Changing a nanobody against an SseB family protein

Our starting design is a nanobody of 112 residues, and how it sits on its target, an SseB family protein from a gammaproteobacterium, is uncertain: the modelling finds no placement we can trust. Every structure and verdict here comes from computation, and no affinity has been measured.

The target, possibly one domain of the full protein: MSTENSIDLNELLNQAHQGELEVDAFMSQFLQTQIFMPVTDPKDSDDSAPIGFQKSDKAVPLTLDTGEGFQVMILFSDPQQSKAFLQGFPEYTGGFIAEVPWMLERLGEGMGFSLNPNNENGIDFDPETVRQLLTLHQKQSQQS

The starting nanobody: EVQLVESGGGLVQAGGSLRLSCVASGIDISKSLFAWYRQPPGNERDWVATILRGFTKYADSVKGRFTVSRDNAKNTLYLQMNSLEPEDTATYYCWDNEYDIWGQGTLVTVSS

Residues are numbered sequentially along each chain, with no antibody numbering scheme. Each step changes the working design, meaning the best nanobody so far, and is judged against it.

1. Would R53K help or hurt the interaction with the target? It is predicted to hurt. This change in the binder's CDR2 keeps the positive charge but trades arginine's broad guanidinium group for a single amine, which offers fewer hydrogen bonds. Neither version has a dependable pose, so we cannot point to a lost partner. We keep the starting design.

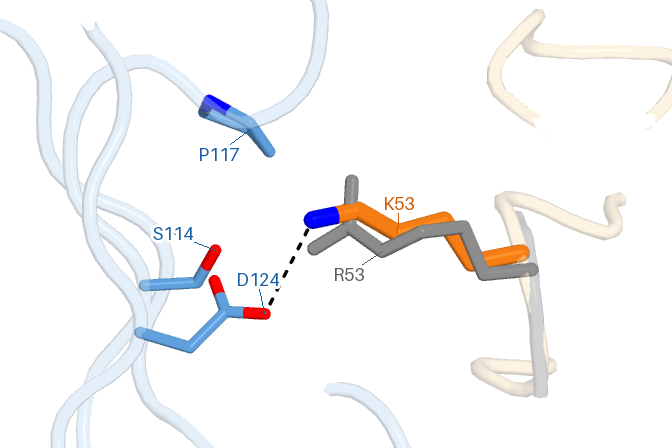
R53K near target S114, P117 and D124, with the old side chain gray, the new one orange and target residues blue, as in all the close-ups. In every panel, a dashed line is a polar contact in that particular model; a bond that most other predictions lack is treated as absent in the text.

2. What is your verdict on T50V+F55L: tighter, looser, or the same binding? Looser, by the prediction. Both changes lie in CDR2, where valine keeps threonine's shape without its hydroxyl and leucine replaces an aromatic ring with a smaller, branched group. The placement stays uncertain, and this step cannot divide the blame. Neither change is kept.

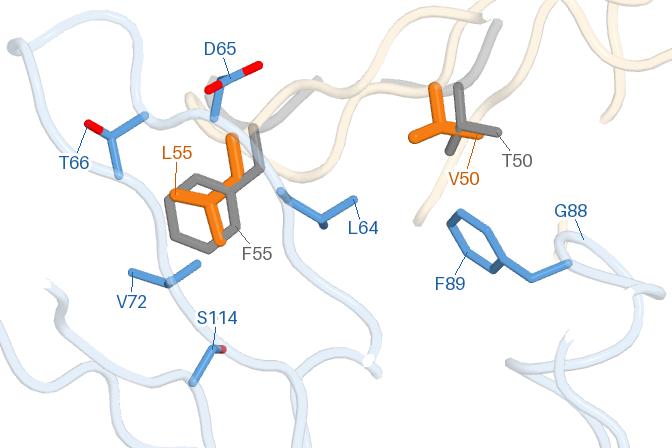
T50V+F55L with target L64, T66, V72, G88 and F89.

3. What does R53P do to binding? It weakens predicted binding. Proline removes the charge, restricts the CDR2 backbone and leaves it without an amide hydrogen at this position. Lysine also lost here while keeping the charge, so something particular to arginine may matter, though we have no reliable contacts to check. R53 stays.

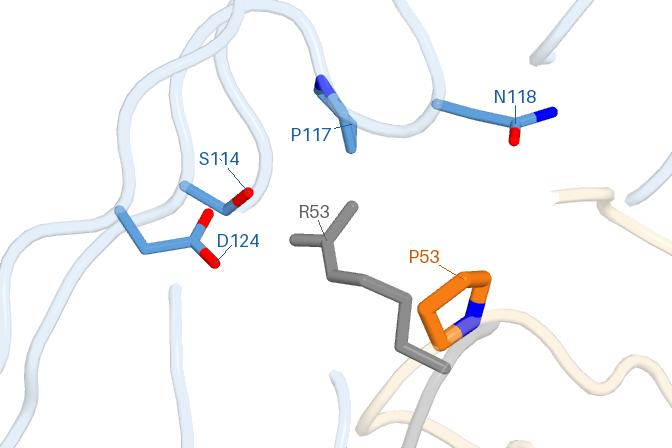
R53P beside target S114, P117, N118 and D124.

4. Would F55L on its own help or hurt? The model says it hurts. Leucine is still hydrophobic, but lacks phenylalanine's flat face, and the complex remains unsettled. We learn that this half of step 2 is enough to cause a loss, which leaves the effect of T50V unknown.

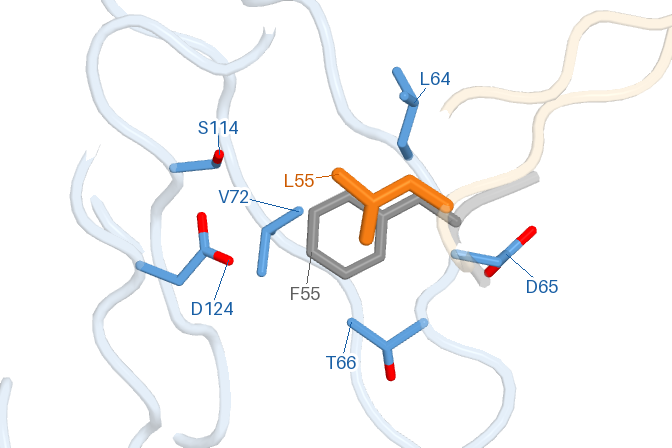
F55L among target L64, T66, V72 and D124.

5. Is binding tighter, looser, or the same with G54L? It is expected to be looser. Glycine can take backbone angles that other residues find costly, so a leucine might strain this part of CDR2 or simply crowd it. That is a guess from general chemistry, since neither design docks convincingly. We discard the change.

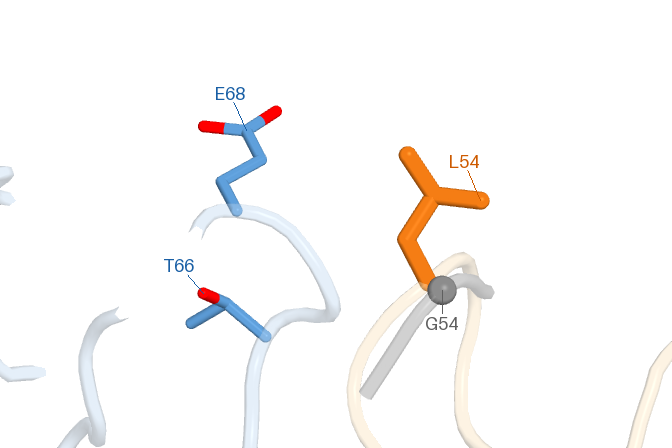
G54L with target T66 and E68.

6. What does L52Y+D100Y do to binding? The pair weakens it in the model. One tyrosine enlarges a hydrophobic side chain in CDR2, and the other removes a negative charge from CDR3. Tyrosine is common in antibody interfaces, but these two bring no clear pose, and we cannot tell which is responsible. Both are dropped.

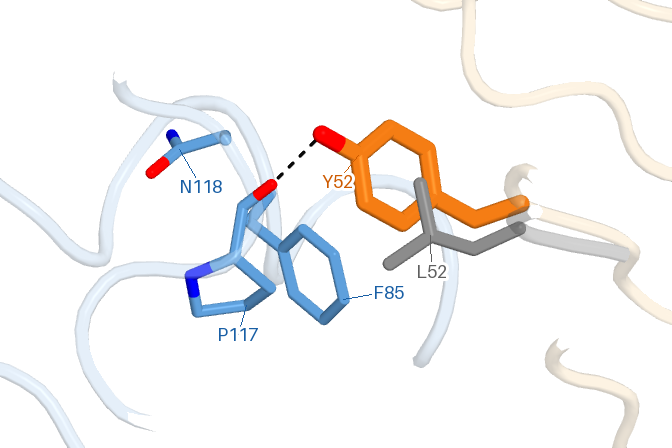
The L52Y change of L52Y+D100Y, near target F85, P117 and N118.

7. Would T56L help or hurt the interaction? It hurts the predicted interaction. Threonine is small, polar and branched close to the backbone, which suits an extended chain, while leucine is larger and wholly nonpolar. Perhaps this stretch of CDR2 prefers threonine's shape, but the uncertain placement offers no explanation. T56 remains.

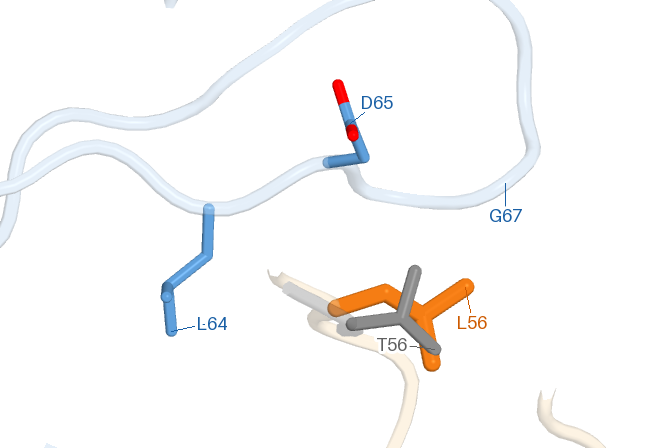
T56L alongside target L64, D65 and G67.

8. How do you judge W95I: tighter, looser, or the same? Looser, as computed. The binder's CDR3 gives up a broad indole ring for a compact aliphatic side chain. Losing that surface could affect either the loop's own support or its fit to the target, and without a trustworthy complex we cannot choose between them. The tryptophan stays.

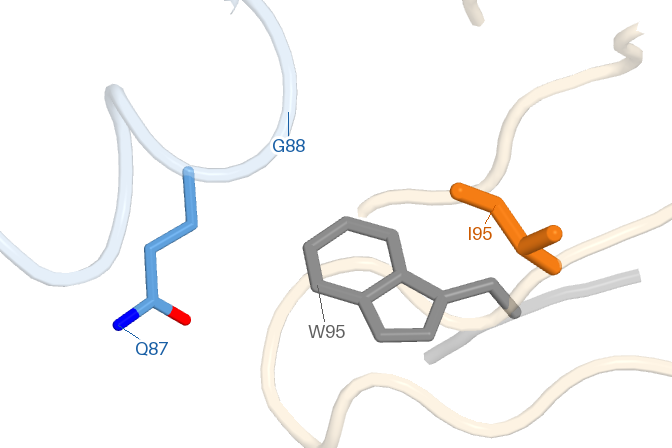
W95I next to target Q87 and G88.

9. What happens to binding with N97R? It is predicted to weaken. A short, neutral amide in CDR3 becomes a long, positively charged side chain. Both can donate hydrogen bonds, but at very different distances from the backbone. No firm contacts emerge for either, and we keep the asparagine.

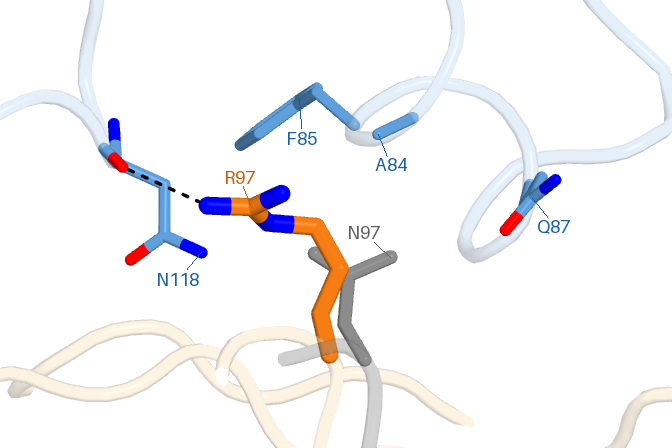
N97R with target A84, F85, Q87 and N118.

10. Does F55I help or hurt? It hurts, according to the prediction. Isoleucine branches even closer to the CDR2 backbone than leucine does, and it also fails to produce a settled complex. In the starting design, then, neither branched hydrophobic residue is a good substitute for this phenylalanine.

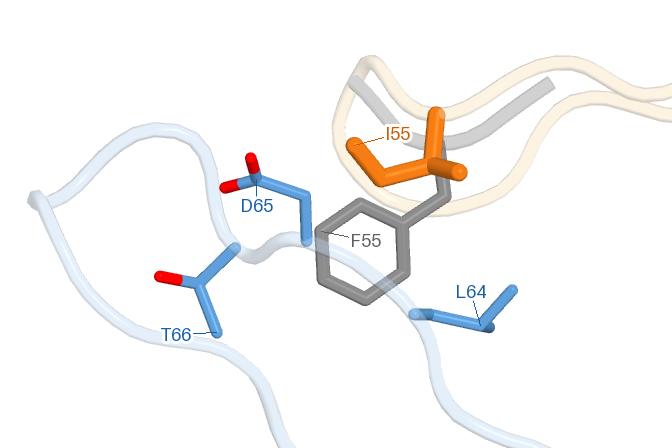
F55I near target L64, D65 and T66, with the old binder laid onto the new pose.

11. Tighter, looser, or the same for T50Q? The modelled binding is looser. Glutamine retains the ability to form hydrogen bonds but moves the polar group farther out on a flexible arm. Polarity alone seems insufficient at this CDR2 position, although the pose is too doubtful to show why. We pass over the change.

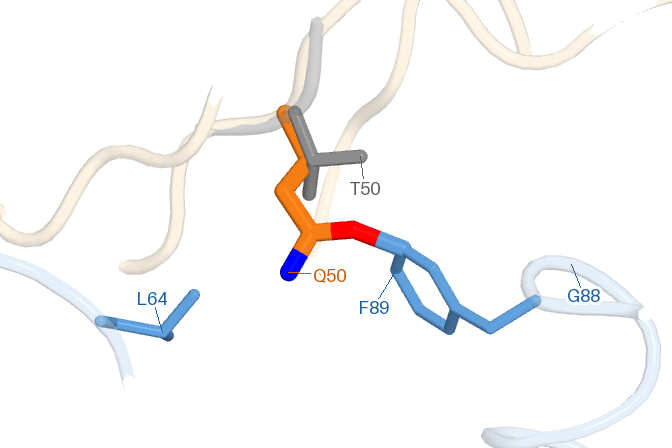
T50Q close to target L64, G88 and F89.

12. What does G54R do to binding? It lowers the predicted strength. Arginine and leucine have now both lost to glycine despite their very different chemistry. We might infer that CDR2 needs flexibility or empty space here, though there is still no secure interface in which to see it. G54 stays.

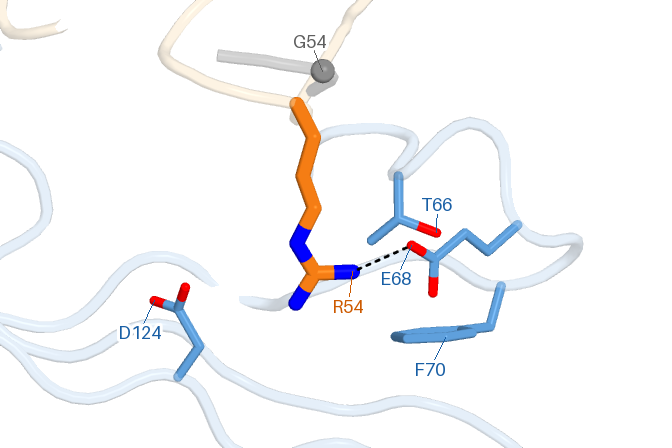
G54R with target T66, E68, F70 and D124.

13. Would T50Y help or hurt? It is expected to hurt. Tyrosine has a hydroxyl, as threonine does, but carries it at the far end of a large ring. Taken with glutamine, this suggests that position 50 favors a short side chain. The docking remains ambiguous, and our working design is still the starting one.

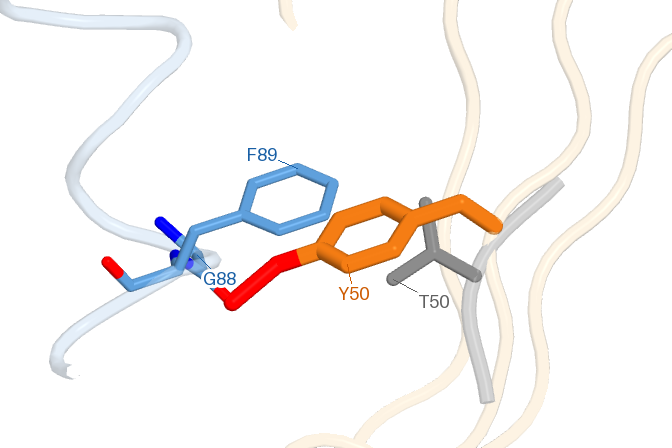
T50Y beside target G88 and F89.

14. What is your verdict on D28N+F34M: tighter, looser, or the same? Tighter, by the prediction. In CDR1, one change removes a negative charge and the other exchanges a rigid ring for a flexible hydrophobic chain. The nanobody now takes a defined position on the target, yet neither N28 nor M34 touches it consistently, so their contacts do not explain the gain. Position 34 usually faces into a nanobody's core, and an indirect effect on the binding loops is plausible, but we cannot credit either change alone. Both enter the working design.

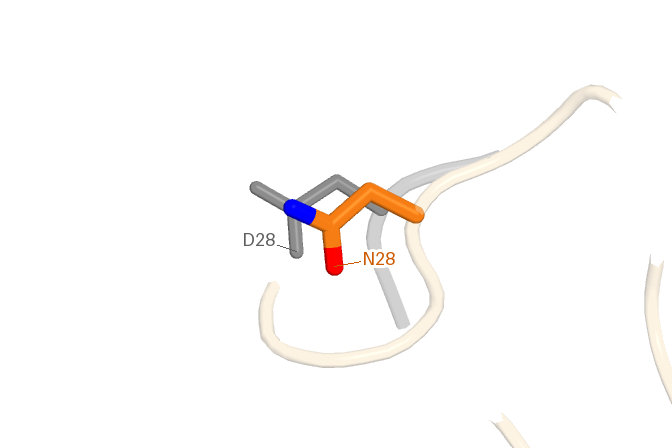
The D28N change of D28N+F34M, with no target residue near enough to be drawn.

15. What does K57M do to binding? It weakens predicted binding sharply. In the working design, K57 of CDR2 lies against target L62, L64, F89 and Y92 and forms a hydrogen bond to the backbone of target T63. With methionine, the reliable pose disappears. Lysine has a hydrocarbon stem suited to those nonpolar neighbors and an amine at its tip that can donate hydrogen bonds. Methionine imitates only the stem, so the polar tip probably matters even in these greasy surroundings. We keep K57.

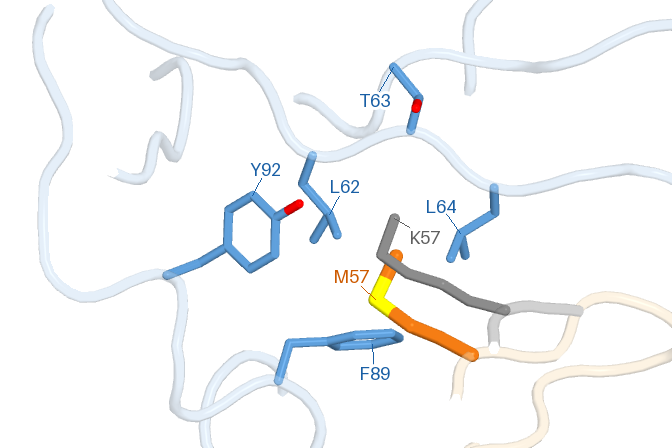
K57M among target L62, T63, L64, F89 and Y92.

16. Would L33F+N97G help or hurt the interaction? The prediction is that it hurts. Before the changes, the binder's L33 in CDR1 nestles against target F85 and F89, while its N97 in CDR3 forms hydrogen bonds with the backbone of target A84 and with target N118. Afterward, the placement is uncertain again. A ring at 33 may crowd the target's phenylalanines, and glycine at 97 has no side chain for hydrogen bonding. Either could account for the loss, and both are discarded.

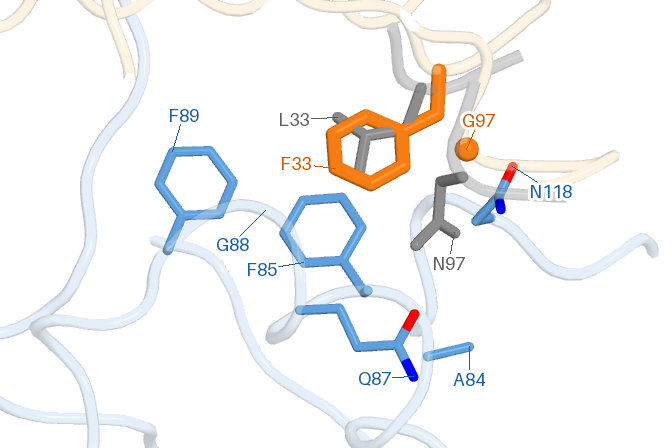
L33F+N97G with target A84, F85, G88, F89 and N118.

17. Is binding tighter, looser, or the same with F55M? Much tighter, as predicted. The binder's F55 rests against target L64, T66, V72 and D124, whereas M55 touches just L64 and T66. Elsewhere, the binder's framework residue Y37 gains contact with target P90. A slim, unbranched side chain may let the whole nanobody seat itself better while still covering L64. That would fit the losses with branched leucine and isoleucine, but those were tested before D28N+F34M, so the comparison is imperfect. F55M joins the working design.

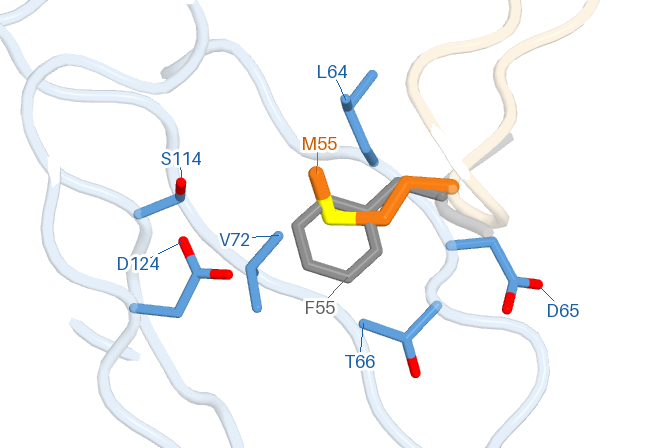
F55M with target L64, T66, V72 and D124.

18. What does L52V do to binding? It strengthens predicted binding. In CDR2, L52 touches target F85 and P117, and the shorter valine keeps only F85. Other contacts go too: binder L33 leaves target F89, and binder Y37 and R53 lose hydrogen bonds to the backbones of target Q87 and P117, respectively. These losses do not explain an improvement. A compact residue may simply fit better against F85, which would agree with the setback when tyrosine was tried here, although that came paired with D100Y. We keep L52V.

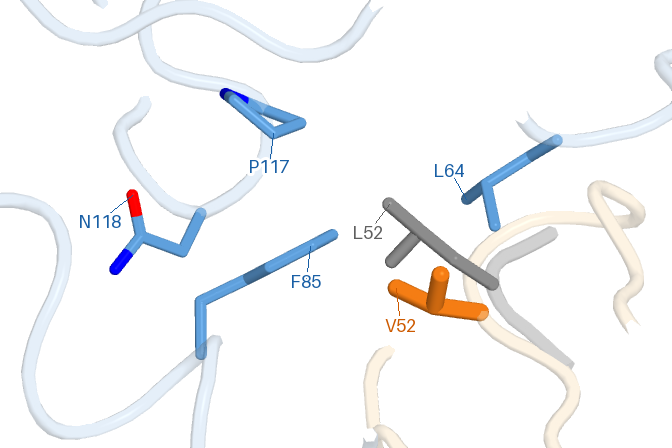
L52V near target L64, F85, P117 and N118.

The best design overall carries D28N+F34M+L52V+F55M. It is predicted to bind far better than the start, and its interface is modelled with confidence.

Its sequence: EVQLVESGGGLVQAGGSLRLSCVASGINISKSLMAWYRQPPGNERDWVATIVRGMTKYADSVKGRFTVSRDNAKNTLYLQMNSLEPEDTATYYCWDNEYDIWGQGTLVTVSS

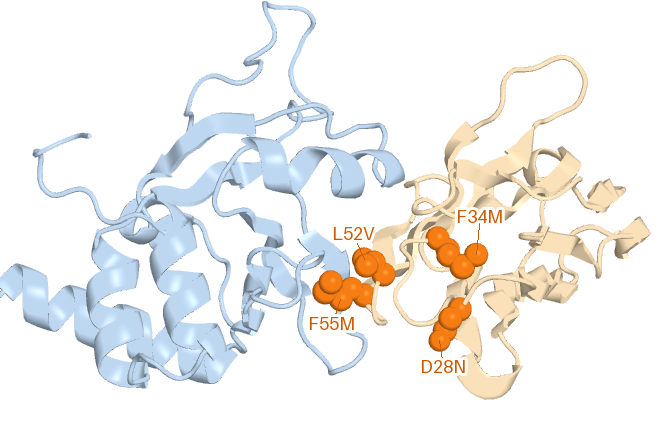
The whole final complex, with the target pale blue, the binder pale orange and the side chains that differ from the start as orange spheres.

So what does this target want from a binder? The predictions favor close hydrophobic packing, held in place by hydrogen bonds to the target's backbone, with CDR2 doing much of the work. Along the target strand containing L64, they favor a flexible methionine at binder position 55 and a lysine at 57, which lies against target L62, L64 and F89 and bonds to the backbone of T63. Between them, binder T56 pairs backbone to backbone with target D65.

At the target's helix and the loop after it, the favored side chains are modest hydrophobic ones at binder positions 33 and 52, both against F85, and tryptophan at 95, against Q87 and G88. Short polar residues reach the backbone here: binder T50 bonds to target G88 while touching F89, and binder N97 bonds to target A84. The framework's W47 covers target P90, and salt bridges join binder R53 to target D124 and binder D60 to target K43. The predictions also favor N28 with M34, as a pair and apparently indirectly.

The clearest thing to avoid is removing the amine at binder position 57. With less structural evidence, the predictions also disfavor large side chains at 50 and 54, branched ones at 55, and the replacements tried for R53, T56, W95 and N97. Adding contacts is a poor goal in itself, since both favorable CDR2 changes leave the new side chain touching less of the target.